# Side-chain changes in a minibinder against TsaE

The target is the bacterial tRNA threonylcarbamoyladenosine biosynthesis protein TsaE.

Target sequence: MILVLTSLEATAALAQAFAACVADSPALPPVLLHGQLGAGKTTFIRELVQNLPGSENAEVSSPSFNILNLYPTTPPVGHFDLYRTEGRGFDPDLEETLFAPDHFCLLEWAEFLPKDSMPDSHIDMFWTAEAEARTVQITAHGPEAQAFLDCLEKAASI

Starting binder sequence: MSVVILVLKYLLNKYRNDPAMFKRKVAEYIDSVPEREAAAELLENVKRVVEEGKIGMTLDDVEELVRHAEERFSQ

Predicted complex (target, then binder):
């Protein structure tokens, strides 16, 4: 699935579709966000979390030095920023959250996720910024992720 | 792949109880769409979202949105 986002409304619309599919899905594949700083990843995560029940108690920002922010939404959200993990091992506590079946996990800088910590089922989002637009490519790995992507594709159809 | 349907559904959900604002936001979105988007597809999607969403827009309001999109993409 490839989308061209020409406005903040388009980013918010994609985020709303993700939140609706989170609500409808029995399994919560981690979402790995790839792409350069300023490509729109954190804006998308903020919009997504704001559409989840309990978002009034969430202050969404990039985790940065904390590596992981937990948001008390339904489902709970694990928001990872792996930028500072390059060349370091993946902490067992981070891995415990990533593989927790009751958490919806969103990973920025997912290229720094060690291959041996890669979830068997996950969504990849590839963000590219060009002038006034963002391009997002969304792919699924594994059956739970494919079911989630099918939900998104259905939402984008009449 | 176009994000058009997602945006129209988002605007409908946000402005379901404010048809005047929905109309204005759809017109603003139409102005933001890159040139050479399939104008016929955009118009069809607007009509379907308005009809299926059961938003309280008049036929005149729908026709105005259609005319706005035609003007945007006839250039």
């Amino acid at each position: 699935m490839i989308l061209v986002l020409t406005s903040l409304e388009a980013t918010a619309a994609l985020a709303q579709a993700f939140a609706a599919c989170v609500a409808d899905s029995p399994a919560l594949p981690p979402v790995l966000l790839h792409g350069q700083l300023g490509a729109g990843k954190t804006t998308f995560i903020r919009e997504l979390v704001q559409n989840l029940p309990g978002s009034e108690n969430a202050e969404v920002s990039s985790p940065s030095f904390n590596i992981l922010n937990l948001y008390p939404t339904t489902p709970p959200v694990g928001h990872f920023d792996l930028y500072r993990t390059e060349g370091r091992g993946f902490d067992p506590d981070l891995e415990e959250t990533l593989f927790a079946p009751d958490h919806f996990c969103l990973l920025e800088w997912a290229e720094f996720l060690p291959k041996d910590s890669m979830p068997d089922s996950h969504i990849d989002m590839f963000w590219t910024a060009e002038a006034e637009a963002r391009t997002v490519q969304i792919t699924a790995h594994g059956p739970e992720a494919q079911a989630f992507l099918d939900c998104l594709e259905k939402a984008a159809s009449i | 792949m176009s994000v058009v349907i997602l945006v129209l559904k988002y605007l409908l959900n946000k402005y379901r109880n404010d048809p005047a604002m929905f109309k204005r936001k759809v017109a603003e979105y139409i102005d933001s769409v890159p040139e050479r988007e399939a104008a016929a597809e955009l118009l069809e999607n607007v009509k379907r979202v308005v009809e299926e969403g059961k938003i309280g827009m008049t036929l005149d309001d729908v026709e105005e949105l259609v005319r706005h999109a035609e003007e945007r993409f006839s250039q």

All structures and outcomes here are computed, so a prediction rather than a laboratory measurement decides how each variant fares.

## Round 1: R to F at position 48

R48, in the binder's third helix, lies against target I158. With phenylalanine in its place, the variant is predicted to bind about as well as the starting design.

F48 makes no lasting target contact. Binder S32 gains a hydrogen bond to target T6, while binder V7 and P34 lose their packing against target A13 and T6, respectively. These shifts may roughly cancel. The starting design remains the parent sequence, the best design so far, on which the next change is made.

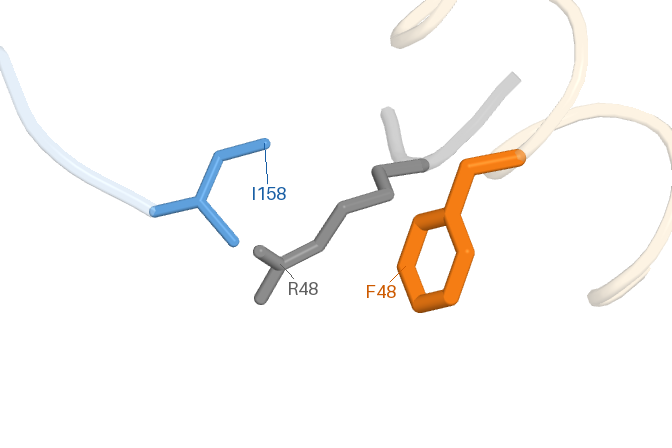
R to F at position 48 near target I158, with the old side chain gray, the new one orange and the target blue. Only one of the repeated predictions is pictured each time, with dashes for its possible hydrogen bonds; only those that persist from model to model count as bonds in the text.

## Round 2: V to A at position 3

Binder V3, in the first helix, rests against target L5, a strand residue. The alanine variant is predicted to bind far worse and is set aside.

No reliable bound arrangement emerges, so there are no new contacts to interpret. Alanine lacks two of valine's methyl groups and probably falls short of the target leucine.

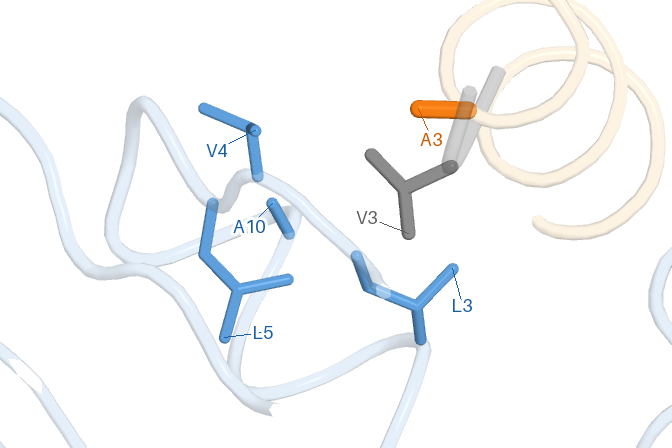
V to A at position 3, laid onto the parent's pose, with target L3, V4, L5 and A10.

## Round 3: V to A at position 7

One helical turn along, binder V7 touches target A10 and A13. Shortening it to alanine is predicted to weaken binding greatly, so valine stays.

This variant also cannot be placed on the target with confidence. The two target alanines project very little from their helix, so the binder likely has to supply the bulk that closes the gap.

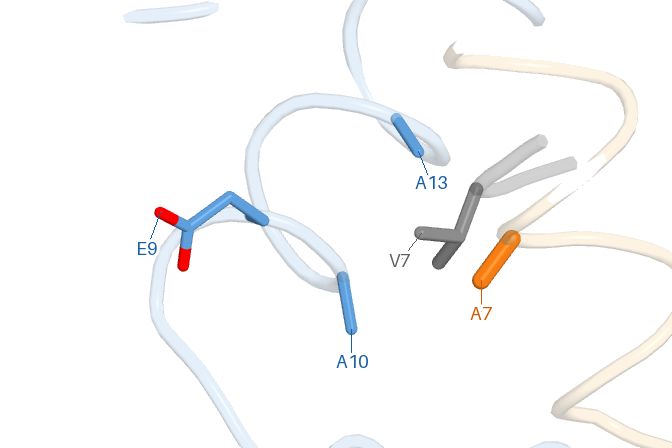
V to A at position 7, superimposed on the parent's pose, with target E9, A10 and A13.

## Round 4: V to I at position 3

Isoleucine adds one carbon to binder V3, whose partner is target L5. The variant is a better predicted binder and becomes the parent sequence.

I3 reaches target L3 and A10 as well as L5. Binder L6 picks up target A17, and binder S32 both packs against and hydrogen-bonds to target T6, although binder V7 loses target A13. The longer branch plausibly fills nonpolar space between the target's strand and helix that valine leaves open.

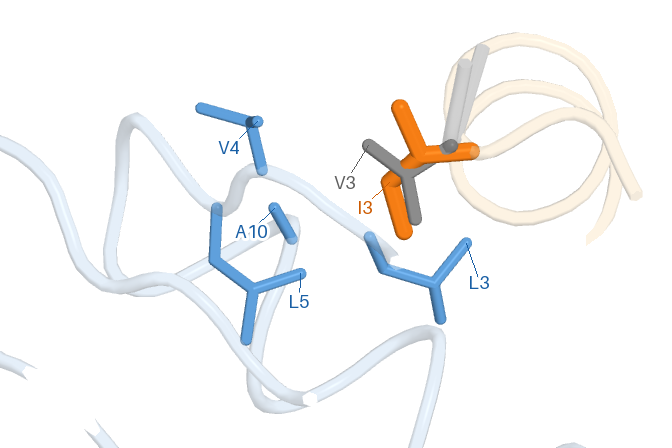
V to I at position 3, with target L3, V4, L5 and A10.

## Round 5: V to L at position 33

V33 sits in a binder loop and only grazes target T6. Leucine here is predicted to strengthen binding, and it joins I3 in the parent sequence.

L33 touches T6 just as lightly, so the contacts do not explain the gain. One possibility is that leucine better supports the shape of the loop.

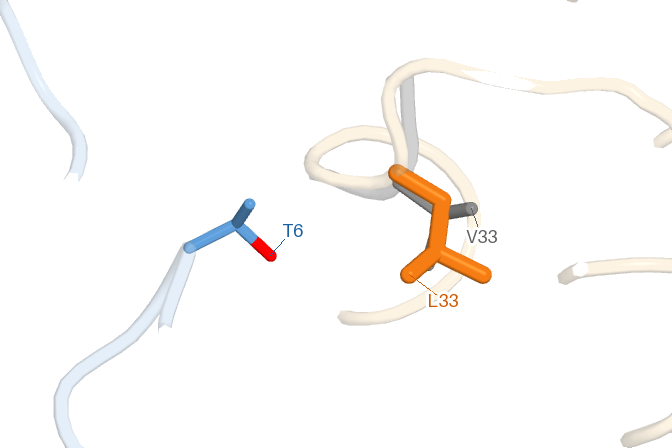
V to L at position 33, beside target T6.

## Round 6: E to F at position 41

E41, in the binder's third helix, has no consistent partner on the target. Replacing it with phenylalanine is predicted to stabilize the complex, and the change is carried forward with I3 and L33.

F41 lies against target I158. Binder N13 gains packing with target Q16, while binder M1 loses its contacts with target M1 and L3. An aromatic ring suits an isoleucine neighbor better than a charged carboxylate does, so the benefit probably comes from extending the nonpolar interface.

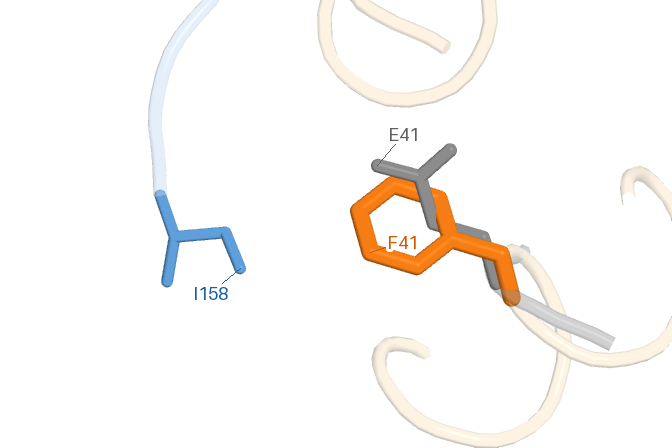
E to F at position 41, beside target I158.

## Round 7: Y to D at position 29

Y29, in the binder's second helix, brushes target T6 and S7. The aspartate variant is a poorer predicted binder than the parent sequence and is dropped.

D29 keeps only a faint contact with S7. Binder S32 gains a backbone hydrogen bond to target T6, but binder L6 loses target A17. The large ring may help brace the binder's helices in a way that a short, charged side chain cannot.

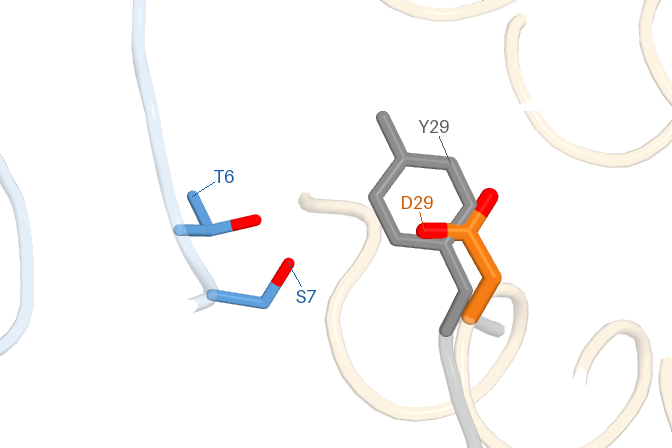
Y to D at position 29, with target T6 and S7.

## Round 8: I to A at position 5

Binder I5, in the first helix, spans A156, S157 and I158 at the end of the target chain. Alanine at this position is predicted to diminish binding, and the parent sequence keeps I5.

A5 reaches only A156. The lost coverage of S157 and I158 is the likely cost, since a lone methyl group cannot extend along the target's tail.

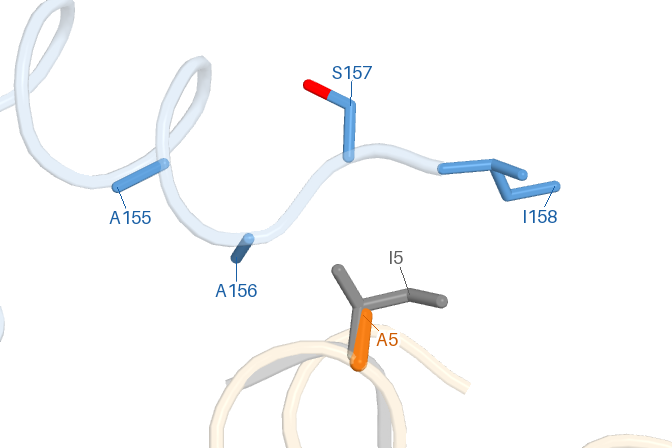
I to A at position 5, with target A155, A156, S157 and I158.

## Round 9: N to S at position 45

N45, in the binder's third helix, makes glancing contact with target I158. With the smaller serine, the design is predicted to bind worse, so asparagine is retained.

S45 still skims I158, but binder F41, one turn away, no longer packs against that residue. This suggests that N45 acts indirectly, helping to keep the ring and the target's tail together.

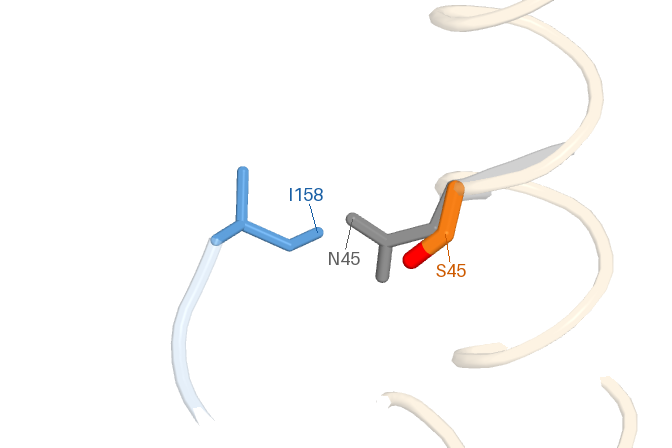
N to S at position 45, near target I158.

## Round 10: S to L at position 2

Binder S2, at the start of the first helix, lightly touches target M1, I2, L3 and A156. Leucine here is predicted to destabilize the complex and is not kept.

The leucine packs against target M1, L3 and A156, yet binder I5, L6 and N13 lose packing with target S157, L14 and Q16, respectively. The added bulk may wedge the helix out of position, gaining local contact at the expense of contacts farther along.

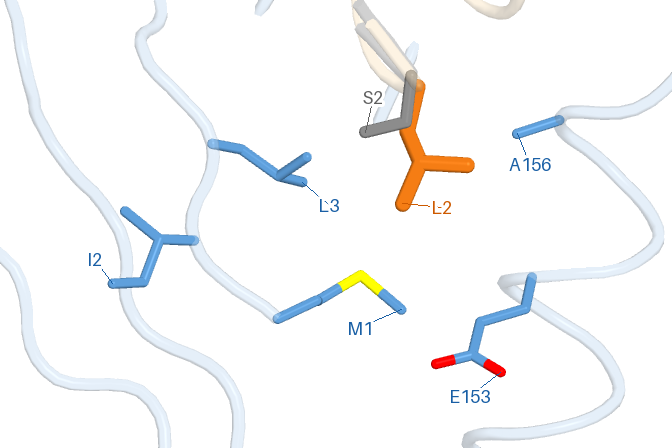
S to L at position 2, with target M1, I2, L3, E153 and A156.

## Round 11: Y to T at position 10

Y10, in the binder's first helix, lies across target E9, A12, A13 and Q16. The threonine variant is a much poorer predicted binder, and the parent sequence stands.

T10 hydrogen-bonds to Q16, but the ring's packing is gone, and binder N13 loses both its hydrogen bond and its packing with Q16. Binder S32 gains a backbone hydrogen bond to target T6. The new polar contacts apparently cannot replace a broad aromatic surface laid over the target helix.

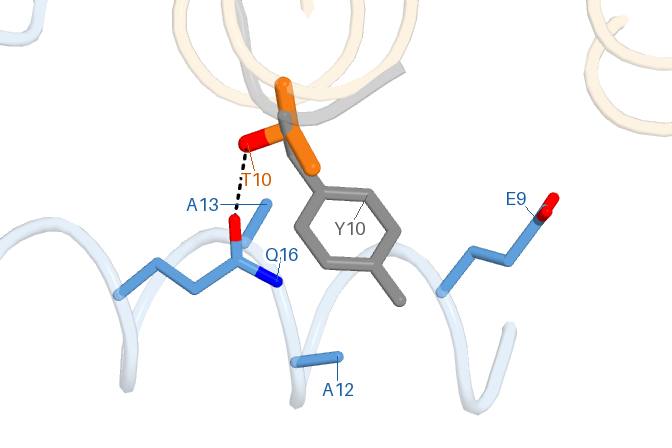
Y to T at position 10, with target E9, A12, A13 and Q16.

## Round 12: S to A at position 2

Alanine removes the hydroxyl from binder S2, which sits at the fringe of target M1, I2, L3 and A156. Predicted binding is essentially unchanged, and serine remains in the parent sequence.

A2 makes slight contact with target L3 and A156. Taken with the leucine result, this suggests that small size matters more here than the hydroxyl does.

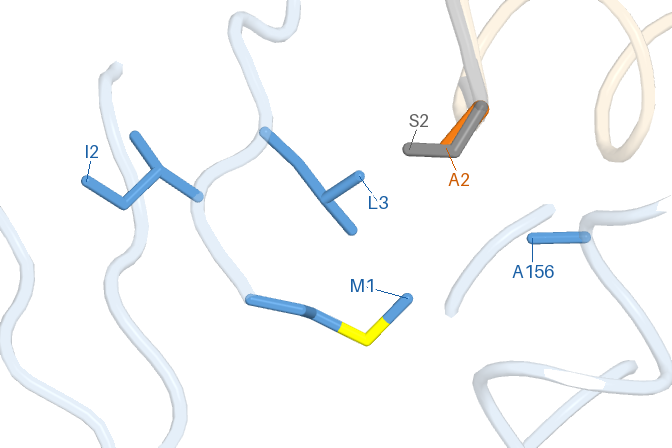
S to A at position 2, with target M1, I2, L3 and A156.

## Round 13: L to P at position 33

Binder loop residue L33 has only marginal contact with target T6. Proline in its place is predicted to weaken binding sharply, so leucine stays.

P33 sits more closely against T6, but neighboring binder S32 loses its hydrogen bond to that threonine. Proline restricts the backbone and lacks an amide hydrogen, so it may distort the exit from the second helix. Across valine, leucine and proline, local shape seems to count for more than direct contact.

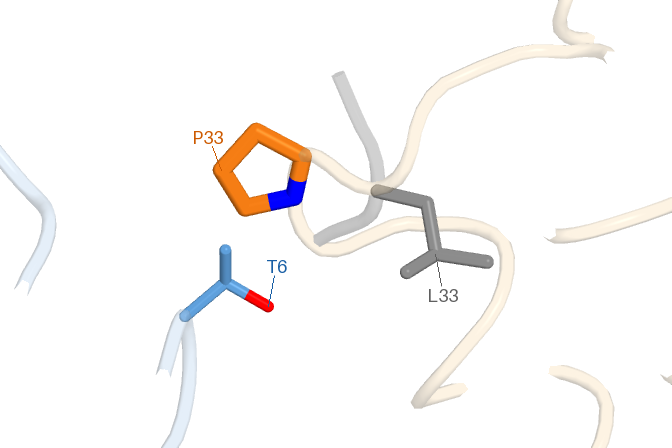
L to P at position 33, beside target T6.

## Round 14: L to V at position 6

Binder L6, in the first helix, nestles among target L14, A17, A155 and A156. The valine variant is predicted to bind far worse and is discarded.

Its position on the target is too uncertain to assign contacts. Leucine bridges two target helices, and valine, which is shorter and branches nearer the backbone, probably cannot reach as deeply between them.

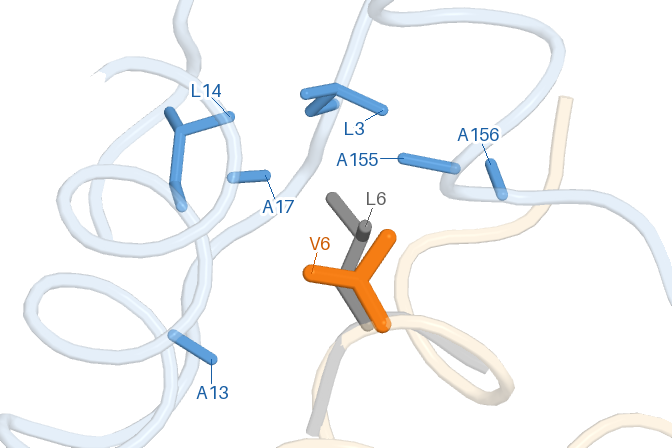
L to V at position 6, with target L3, A13, L14, A17, A155 and A156.

## Round 15: Y to K at position 10

Lysine puts a flexible, positively charged chain in place of binder Y10, whose ring covers target E9, A12, A13 and Q16. The change is predicted to destabilize the complex severely, and Y10 is retained.

No dependable binding geometry is found. Lysine could in principle pair with target E9, but like threonine it lacks the flat face that this stretch of helix appears to favor.

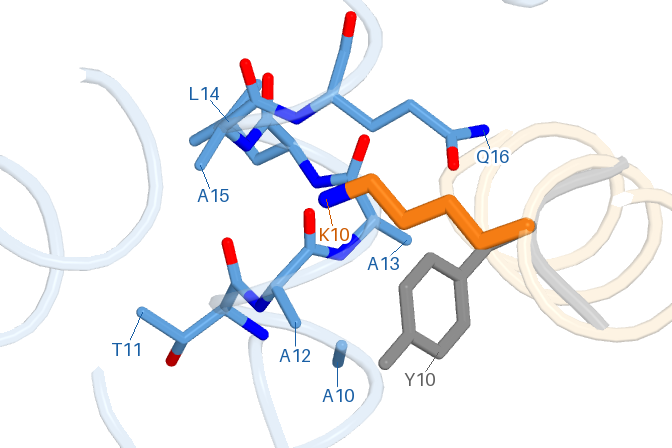
Y to K at position 10, laid onto the parent's pose, with target residues A10 through Q16.

## Round 16: L to A at position 6

Alanine cuts binder L6 back to a methyl group at the site lined by target L14, A17, A155 and A156. The result is a far poorer predicted binder, leaving the parent sequence as it is.

As with valine, the bound arrangement is unresolved. Alanine favors helices, so the two results together point to lost nonpolar packing, more than lost helix stability, as the likely cause.

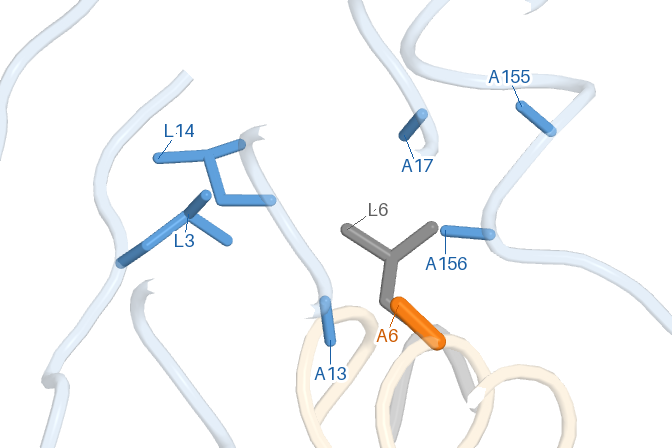
L to A at position 6, with target L3, A13, L14, A17, A155 and A156.

## Round 17: I to F at position 3

In the current parent sequence, binder I3 contacts target L5 and A10. Enlarging it to phenylalanine is predicted to diminish binding greatly, so isoleucine is kept.

The variant has no well-defined placement on the target. The series at this position suggests a space of limited size, which alanine underfills, valine partly fills, isoleucine fits and a rigid ring overcrowds.

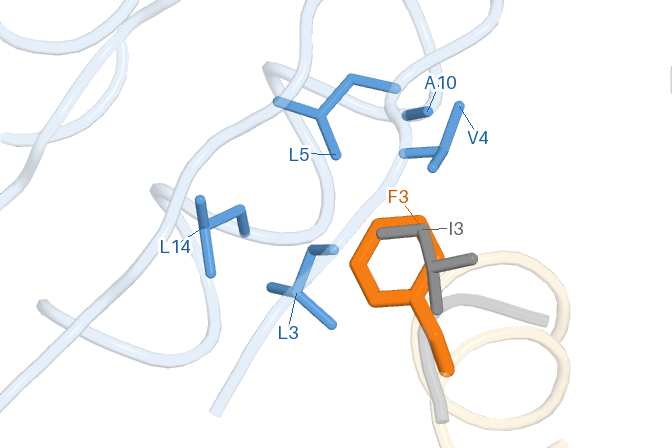
I to F at position 3, with target L3, V4, L5, A10 and L14.

## Round 18: R to Y at position 48

Binder R48 now makes only light contact with target I158. With tyrosine there, the design is predicted to bind worse, and arginine stays.

Y48 finds no stable target partner, and binder F41 loses its packing against I158. Neither aromatic residue tried at position 48 engages the target. Phenylalanine may have been tolerated because its parent had no F41 contact to lose, although the two rounds differ in both side chain and background.

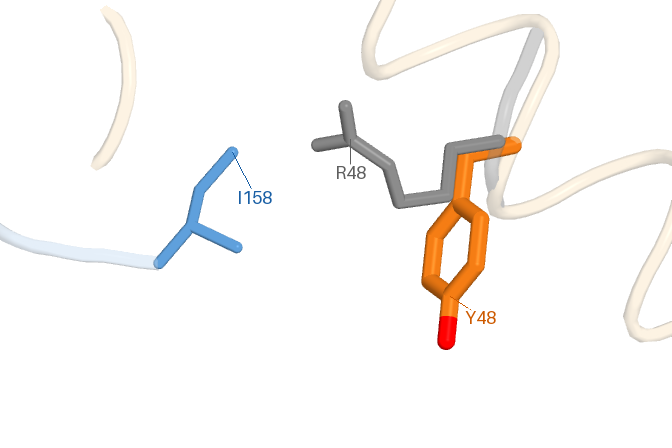
R to Y at position 48, near target I158.

## The design with I3, L33 and F41

The best design overall combines V to I at position 3, V to L at position 33 and E to F at position 41. It is predicted to bind far better than the starting design, and its interface is modelled with confidence.

Final binder sequence: MSIVILVLKYLLNKYRNDPAMFKRKVAEYIDSLPEREAAAFLLENVKRVVEEGKIGMTLDDVEELVRHAEERFSQ

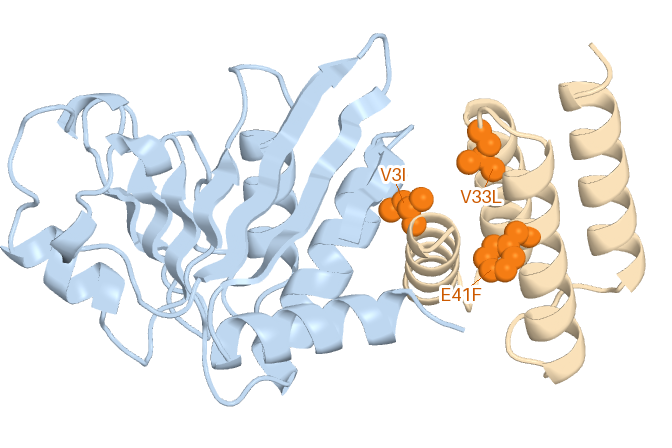
The whole final complex, with the target pale blue, the binder pale orange and the side chains that differ from the start as orange spheres.

## What TsaE wants from a binder

The predictions favor an interface carried by closely fitted side chains on the binder's first helix. They prefer isoleucine at position 3 against target L5 and A10, isoleucine at position 5 along the target's tail, and leucine at position 6 between the two target helices. Valine at position 7 covers target A10 and A13, and a tyrosine ring at position 10 stretches from target E9 to Q16. Beyond that helix, they favor phenylalanine at position 41 against target I158, with binder Y29, L33 and N45 in what appear to be supporting roles.

Polar contacts border this core in the modelled complex. Binder K9 hydrogen-bonds to the backbone of target A155 and S157, binder N13 to target Q16, and binder S32 to target T6. Binder K25 forms a salt bridge with target E9, which also has the like charge of binder E28 nearby. None of these binder positions is varied, so their individual importance is untested.

The predictions disfavor smaller side chains at binder positions 3, 5, 6 and 7, loss of the ring at position 10, excess bulk at positions 2 and 3, and proline at position 33. They also disfavor third-helix changes that separate binder F41 from target I158.